User: The target is a tail fiber assembly protein from Yersiniaceae.

Target sequence: MYQRALAGDYGVVSVCPDDGNYYEWDCSGWVLARTHAELEQEADEYKKANLLTLAAEAIAPLQDAVDLAIATDSEKELITAWKKYRVLLMKIDIAQSPDIIWPVVPE

Starting nanobody, numbered sequentially along the chain: QVQLVETGGGLVQAGGSLRLSCAASGSTSSIFRVGWFRQAPGKEREFVATIYPQLGITYYADSVKGRFTISRDNGKNMVYLQMHSLKPEDTAIYYCAAETITSTLPPGEYDYWGQGTQVTVSS

Predicted complex (target, then binder):
């Protein structure tokens, strides 16, 4: 529900549509800049990227312990869990936003 | 763990303005989304506004659009709710809530909650 700022329509100018989308003003009226769906997808893309970074940071020291043959049994189980988590994250289809089912963070 | 403390509540006349603050501490780098909620006596808690602090994306309840503005200062781990044109029906305890990046809660549910701050708008 929004109105363009046109002469003679409703006598209303600069009324931003109230539908949850992001608009910006050009010289003749409000134009759609970003939809609610696009903004939700941007937030989920940010979340996926940060979780992938978190997984990489968790894996690196565990992998070092495995490579040096000093990993405990629990560390070996944990690195396996983090690698599985990272695979699940990589398979997430962001186009399904906001209906994404996020895998549970290991440990 | 994230801890949230609301401040800035008080008594204000109808038509007045008030600014609420939500101070975050603890694992603040994990915060993904912050929301303001309110609960009036005898009513269900209702959504007011939300922000994704790192992205600047905001959403508002229809009842507050055009009157309330949510904002952040990431350097201070603060989220603000600027309230204008206050009405008696805005009277409530206002809660700040945060969702962390690792949350698997359903959309609209938040991991951590503050204790709330009272806002009273007199006619």

Expert: All structures and binding effects discussed here are predicted by computation, not measured in a laboratory.

User: Tell me what the binder substitution F32L does to predicted affinity for the target.

Expert: It lowers it. F32, in CDR1, rests against the target's helical residues A43, Y46 and K47. With leucine, no reliable pose emerges. The broad aromatic ring probably covers this patch better than a smaller, branched side chain.

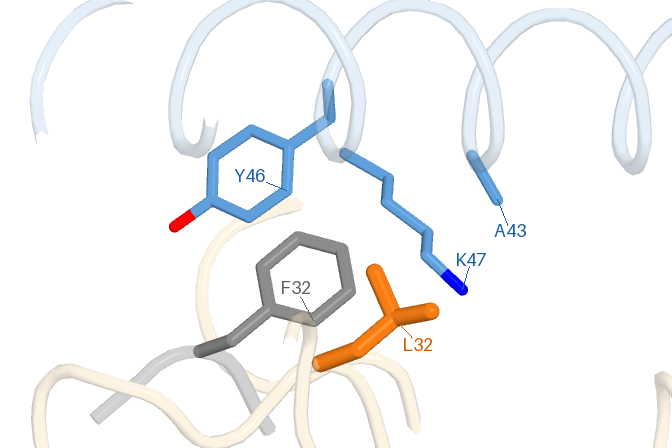
F32L beside target A43, Y46 and K47, with the old side chain gray, the new one orange and target residues blue. Throughout, dashed lines are the polar contacts of just the one model drawn; the text goes by what most predictions agree on, which may be fewer bonds.

User: Assess whether Y52G with I101Y damages predicted binding.

Expert: It does; predicted binding suffers badly. Y52 in CDR2 contacts target A43, while I101 in CDR3 nestles among target Y46, K47, N50 and L51. This candidate has no dependable pose. Glycine removes a side chain and tyrosine adds bulk, and either could be responsible.

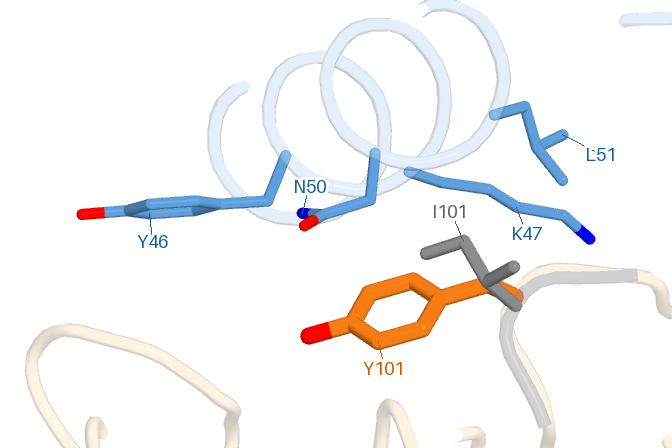
I101Y with target Y46, K47, N50 and L51.

User: Does T100L render the binder less effective in the predictions?

Expert: No, more effective. Neither threonine nor leucine at this CDR3 position keeps a steady contact with the target, so the contacts don't explain the gain. The T100L candidate becomes the running best.

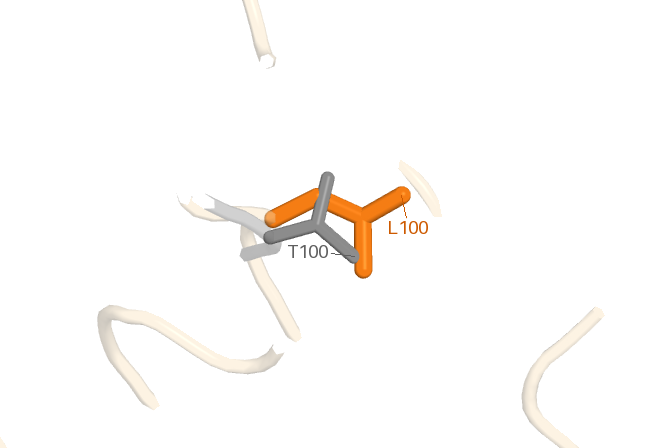
T100L, with no target residue near enough to draw.

User: In what direction, if any, would F32M move predicted binding?

Expert: Downward. Methionine reaches the same target residues, A43, Y46 and K47, but the binder's I101 loses its packing against Y46 and K47. The rigid ring may help organize neighboring contacts in a way a flexible chain cannot.

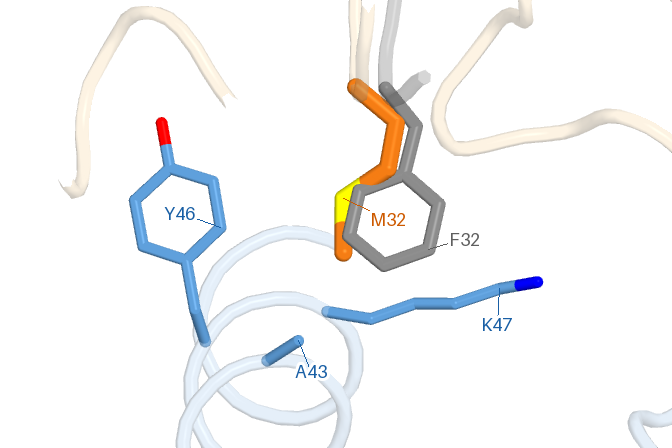
F32M with target A43, Y46 and K47.

User: True or false: the candidate with L55M and T58Q is predicted to bind less tightly than the running best.

Expert: True, less tightly. Both positions are in CDR2. Methionine keeps leucine's contacts with target A43 and Y46. Glutamine keeps the backbone hydrogen bond to target Y22 but loses threonine's other hydrogen bond to it. The pose moves, and binder Y59 gains a hydrogen bond to the backbone of target H36. Neither substitution can be singled out.

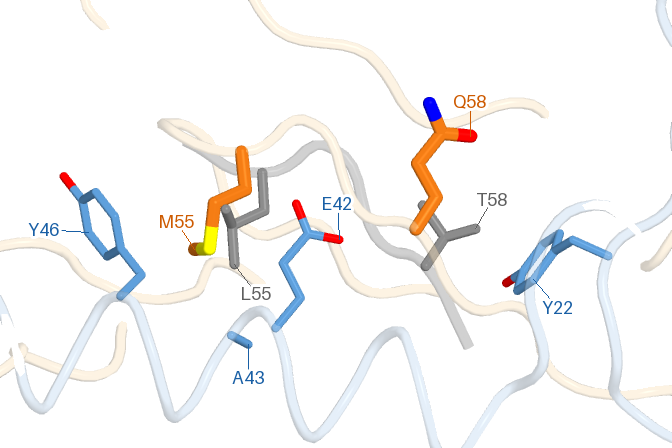
L55M and T58Q with target Y22, E42, A43 and Y46.

User: Tell me what F32L does to predicted affinity now that L100 is present.

Expert: It lowers it here too. Of phenylalanine's three target partners, leucine retains only Y46, and binder I101 loses contact with target Y46 and K47. Both leucine and methionine thus disturb I101, which suggests the ring supports CDR3 packing as well as its own.

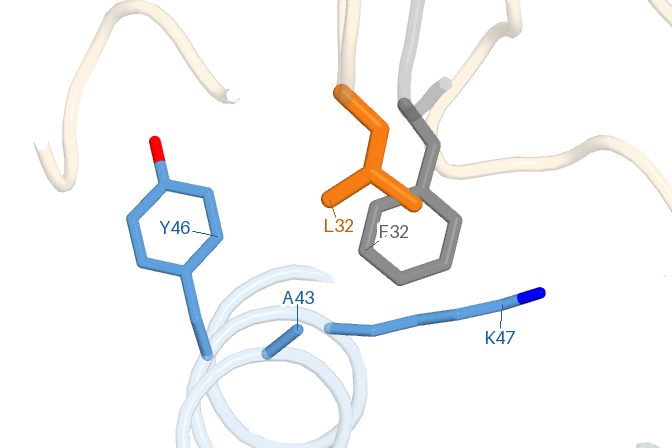
F32L with target A43, Y46 and K47.

User: Assess whether G56S with I101T damages predicted binding.

Expert: It does, severely, and the model finds no convincing pose. G56 in CDR2 only grazes target Q3, whereas I101 has four packing partners. Threonine is smaller and more polar, so it may fill that site poorly, but serine could also strain a loop that needs glycine's flexibility.

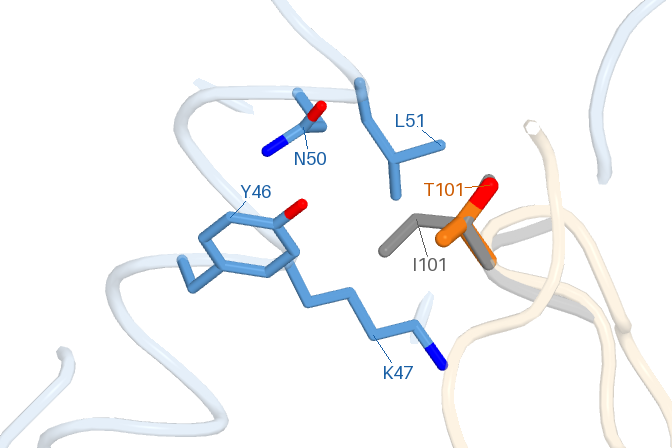
I101T, laid onto the earlier design's pose, with target Y46, K47, N50 and L51.

User: Does Y52K make the binder less effective in the predictions?

Expert: Yes, less effective. Tyrosine's packing on target A43 gives way to a salt bridge with target E40, and the binder shifts. Its L55 gains target E42 and its I57 gains H36 and E40, but its F32 and L55 both lose target Y46. The new charge pair apparently doesn't repay the lost packing.

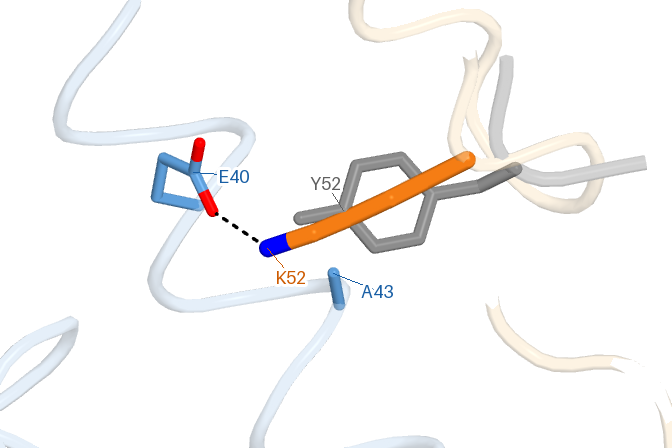
Y52K with target E40 and A43.

User: Which way, if any, would T102W move predicted binding?

Expert: Downward. Threonine at this CDR3 position lies against V105 in a target loop, and so does tryptophan. The much larger ring finds no additional partner, and the contacts leave the decline unexplained.

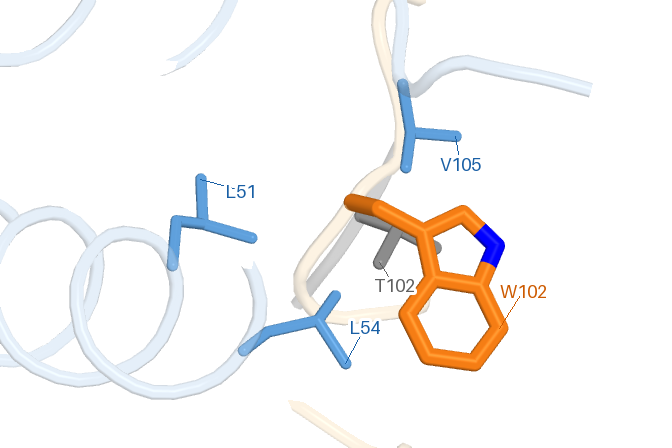
T102W with target L51, L54 and V105.

User: True or false: the candidate with Y52R and I101V is predicted to bind less tightly than the running best.

Expert: True, and by a wide margin, with no trustworthy pose. Arginine puts a charge where tyrosine met target A43, and valine shortens the side chain that met target Y46, K47, N50 and L51. Either loss of fit could matter, and the pair doesn't separate them.

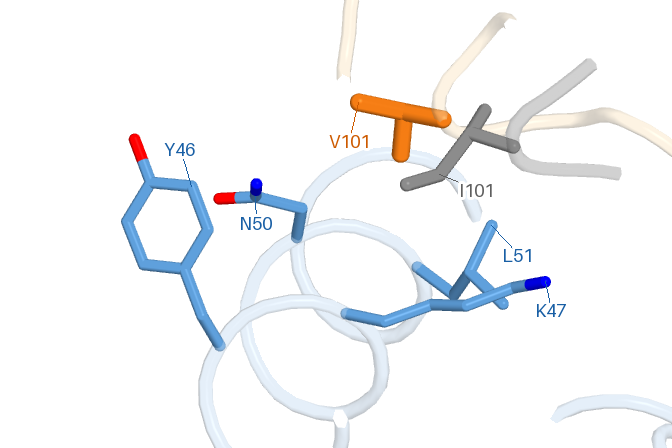
I101V with target Y46, K47, N50 and L51.

User: Tell me what T58N does to predicted affinity.

Expert: It leaves it about unchanged. Threonine's hydrogen bonds to Y22, on a target strand, dwindle to a glancing contact. The pose shifts, and binder Q54 comes away from target Y46. Those interactions seem dispensable here, but with no gain, the running best keeps T58.

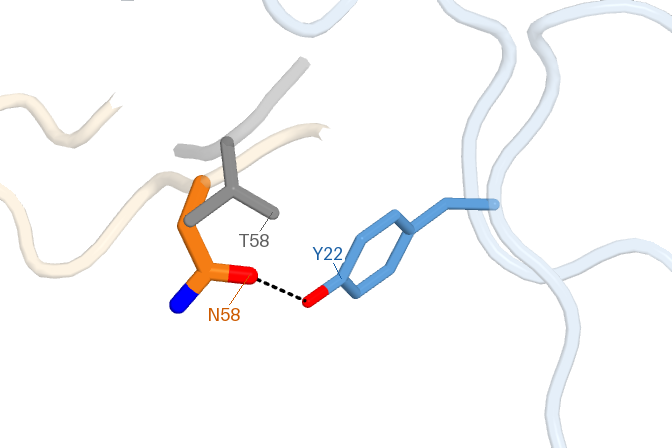
T58N with target Y22.

User: Assess whether L55F damages predicted binding.

Expert: It does; predicted binding falls sharply. Leucine fits against target A43 and Y46, while phenylalanine yields no reliable pose. Both are hydrophobic, so shape is the likelier cause: a wide, rigid ring may not fit against this part of the helix.

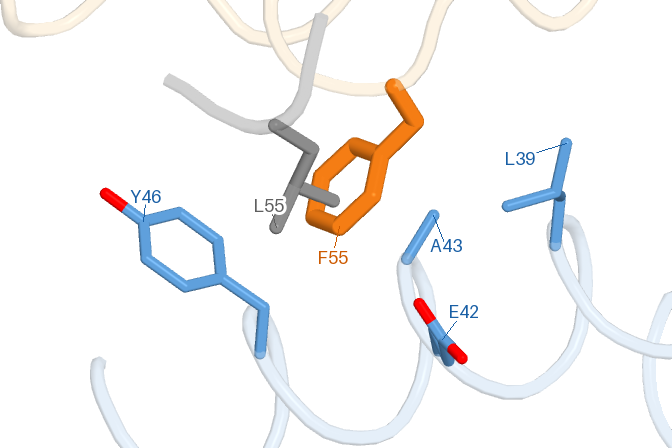
L55F with target L39, E42, A43 and Y46.

User: Does T104S leave the binder less effective in the predictions?

Expert: No, more effective. In the running best, this CDR3 threonine only brushes target V104, whereas serine sits against both W102 and V104 of the target. The pose adjusts, adding a hydrogen bond from binder Y52 to target E40 and a salt bridge from binder E99 to target K47. Losing a methyl group may let the loop settle differently. The running best now carries L100 and S104.

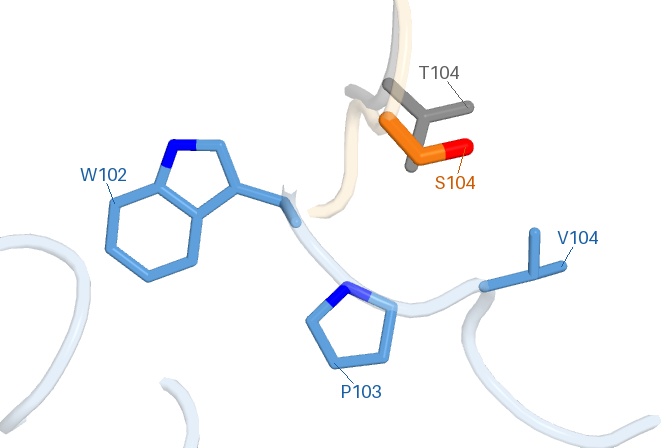
T104S with target W102, P103 and V104.

User: In what direction, if any, would I57V move predicted binding?

Expert: Downward. Both side chains at this CDR2 position contact target L39. Valine is one carbon smaller and may cover it less fully, though the contacts themselves show no difference.

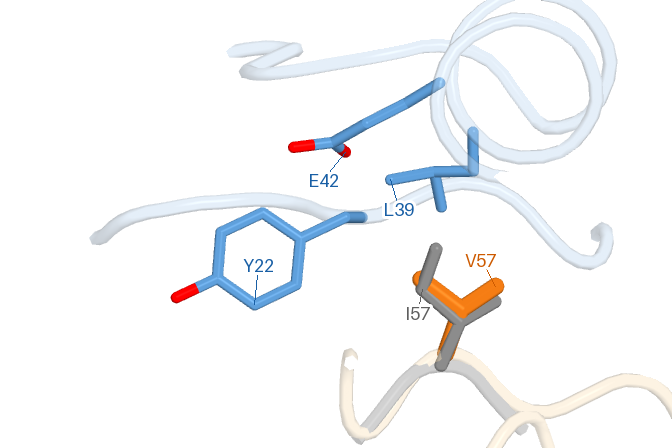
I57V with target Y22, L39 and E42.

User: True or false: the P107N candidate is predicted to bind less tightly than the running best.

Expert: False; predicted binding is roughly equal. This CDR3 proline lies at the fringe of the target loop containing P98, D99 and I100, and asparagine just skims P98. Neither engages the target much, which may explain the tolerance. The running best keeps P107.

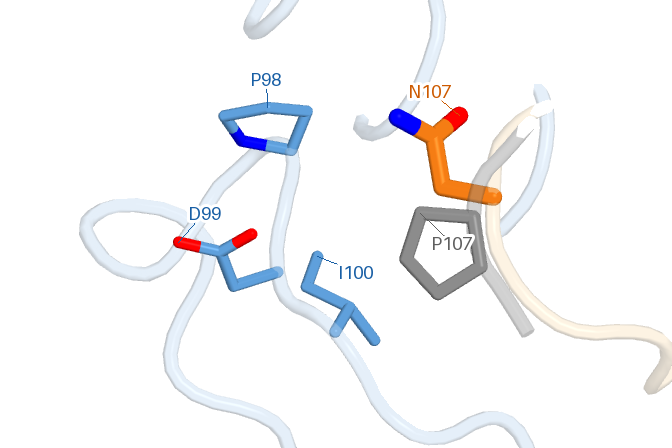
P107N with target P98, D99 and I100.

User: Tell me what I57R with E99G does to predicted affinity.

Expert: The pair lowers it. Arginine keeps the contact with target L39 and adds packing and a salt bridge with E42, but it also approaches the target's positively charged R34. Glycine in CDR3 removes the salt bridge to target K47, while binder P107 gains contact with target P98. Repulsion, the lost bridge or a looser loop could each contribute.

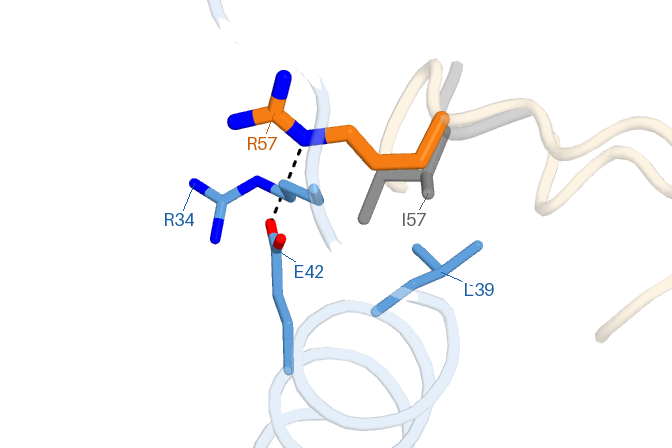
I57R, with the old binder laid onto the new pose, beside target R34, L39 and E42.

User: Assess whether I57L with S104T damages predicted binding.

Expert: It does; predicted binding suffers. Leucine contacts target E42 as well as L39, and threonine keeps serine's target partners, W102 and V104. However, binder Y52 loses its hydrogen bond to target E40. Target D18 gains a salt bridge with the binder's framework K65 but also sits near its like-charged D62. The cost can't be assigned to either substitution alone.

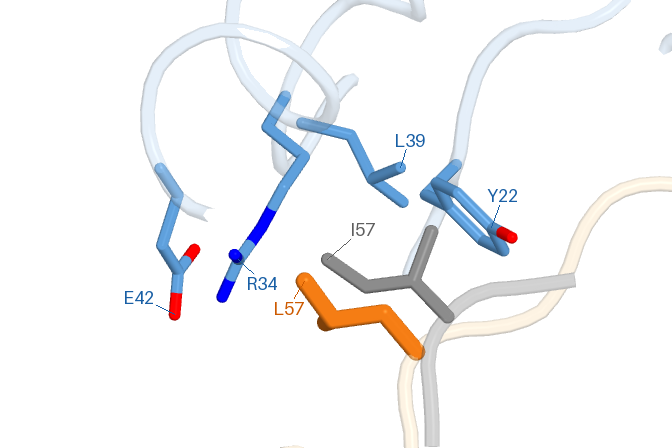
I57L with target Y22, R34, L39 and E42.

User: Does S104T with P107R render the binder less effective in the predictions?

Expert: No, more effective. Threonine still packs against target W102 and V104. Where proline scarcely reached the target, arginine forms salt bridges with E40 and D44 and rests on P98. Binder Y59 gains a hydrogen bond to target E40, while binder E99 loses its bridge to target K47. A long, positive side chain suits this acidic patch and plausibly helps, though P107R is not tested alone. Both substitutions enter the running best.

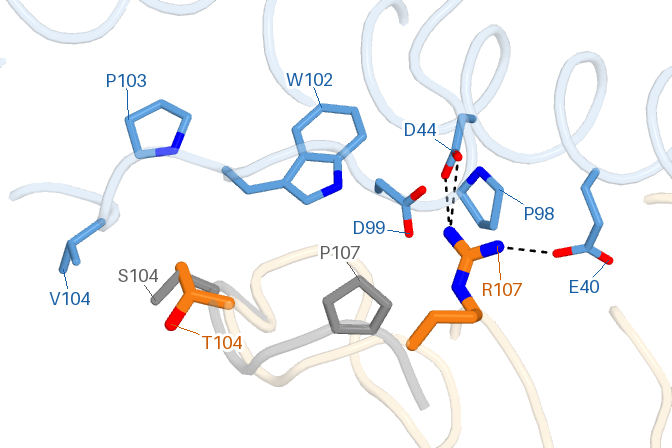
S104T and P107R with target E40, D44, P98, D99, W102, P103 and V104.

User: In what direction, if any, would I101Q move predicted binding?

Expert: Downward. Glutamine makes a hydrogen bond to target N50 and a backbone hydrogen bond to K47, but of isoleucine's four packing partners it keeps only N50. Binder F32 also loses target Y46, while binder K65 gains a hydrogen bond to the backbone of target D18. Polar bonds seem a poor exchange for hydrophobic packing here.

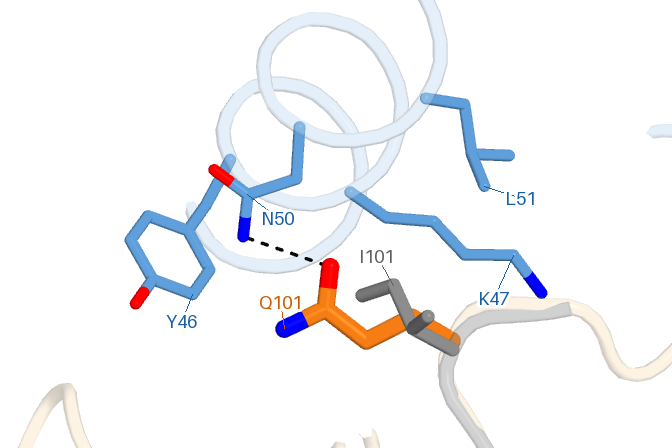
I101Q with target Y46, K47, N50 and L51.

User: Which design is best overall, and what does this target want from a binder?

Expert: The best carries T100L and P107R, with position 104 back at its original threonine. Its modelled interface is confident, and it is predicted to bind far better than the starting design.

Final sequence: QVQLVETGGGLVQAGGSLRLSCAASGSTSSIFRVGWFRQAPGKEREFVATIYPQLGITYYADSVKGRFTISRDNGKNMVYLQMHSLKPEDTAIYYCAAELITSTLPRGEYDYWGQGTQVTVSS

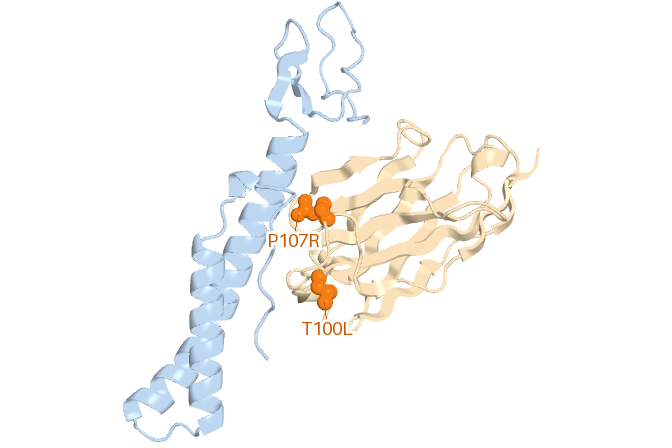
The final complex, with the target pale blue, the binder pale orange and side chains that differ from the start as orange spheres.

The predictions favor closely fitting hydrophobic side chains along the target helix from L39 to L51. On the binder, that means aromatic F32 against target A43, Y46 and K47, with I101 also reaching N50 and L51. L55 covers target A43 and Y46, and I57 covers L39.

They also favor hydrogen-bonding and positive side chains around target E40 and D44. Binder Y52 and Y59 both bond to E40, and R107 bridges both acids. Small binder residues suit the target loop at W102, V104 and V105: threonine at 102, and serine or threonine at 104, depending on context. Binder L100 is favored without any steady contact, while position 58 tolerates asparagine.

The predictions argue against leucine or methionine at binder position 32, bulky rings at 55 or 102, valine at 57 and glutamine at 101. They also discourage trading packing for a salt bridge, as Y52K does.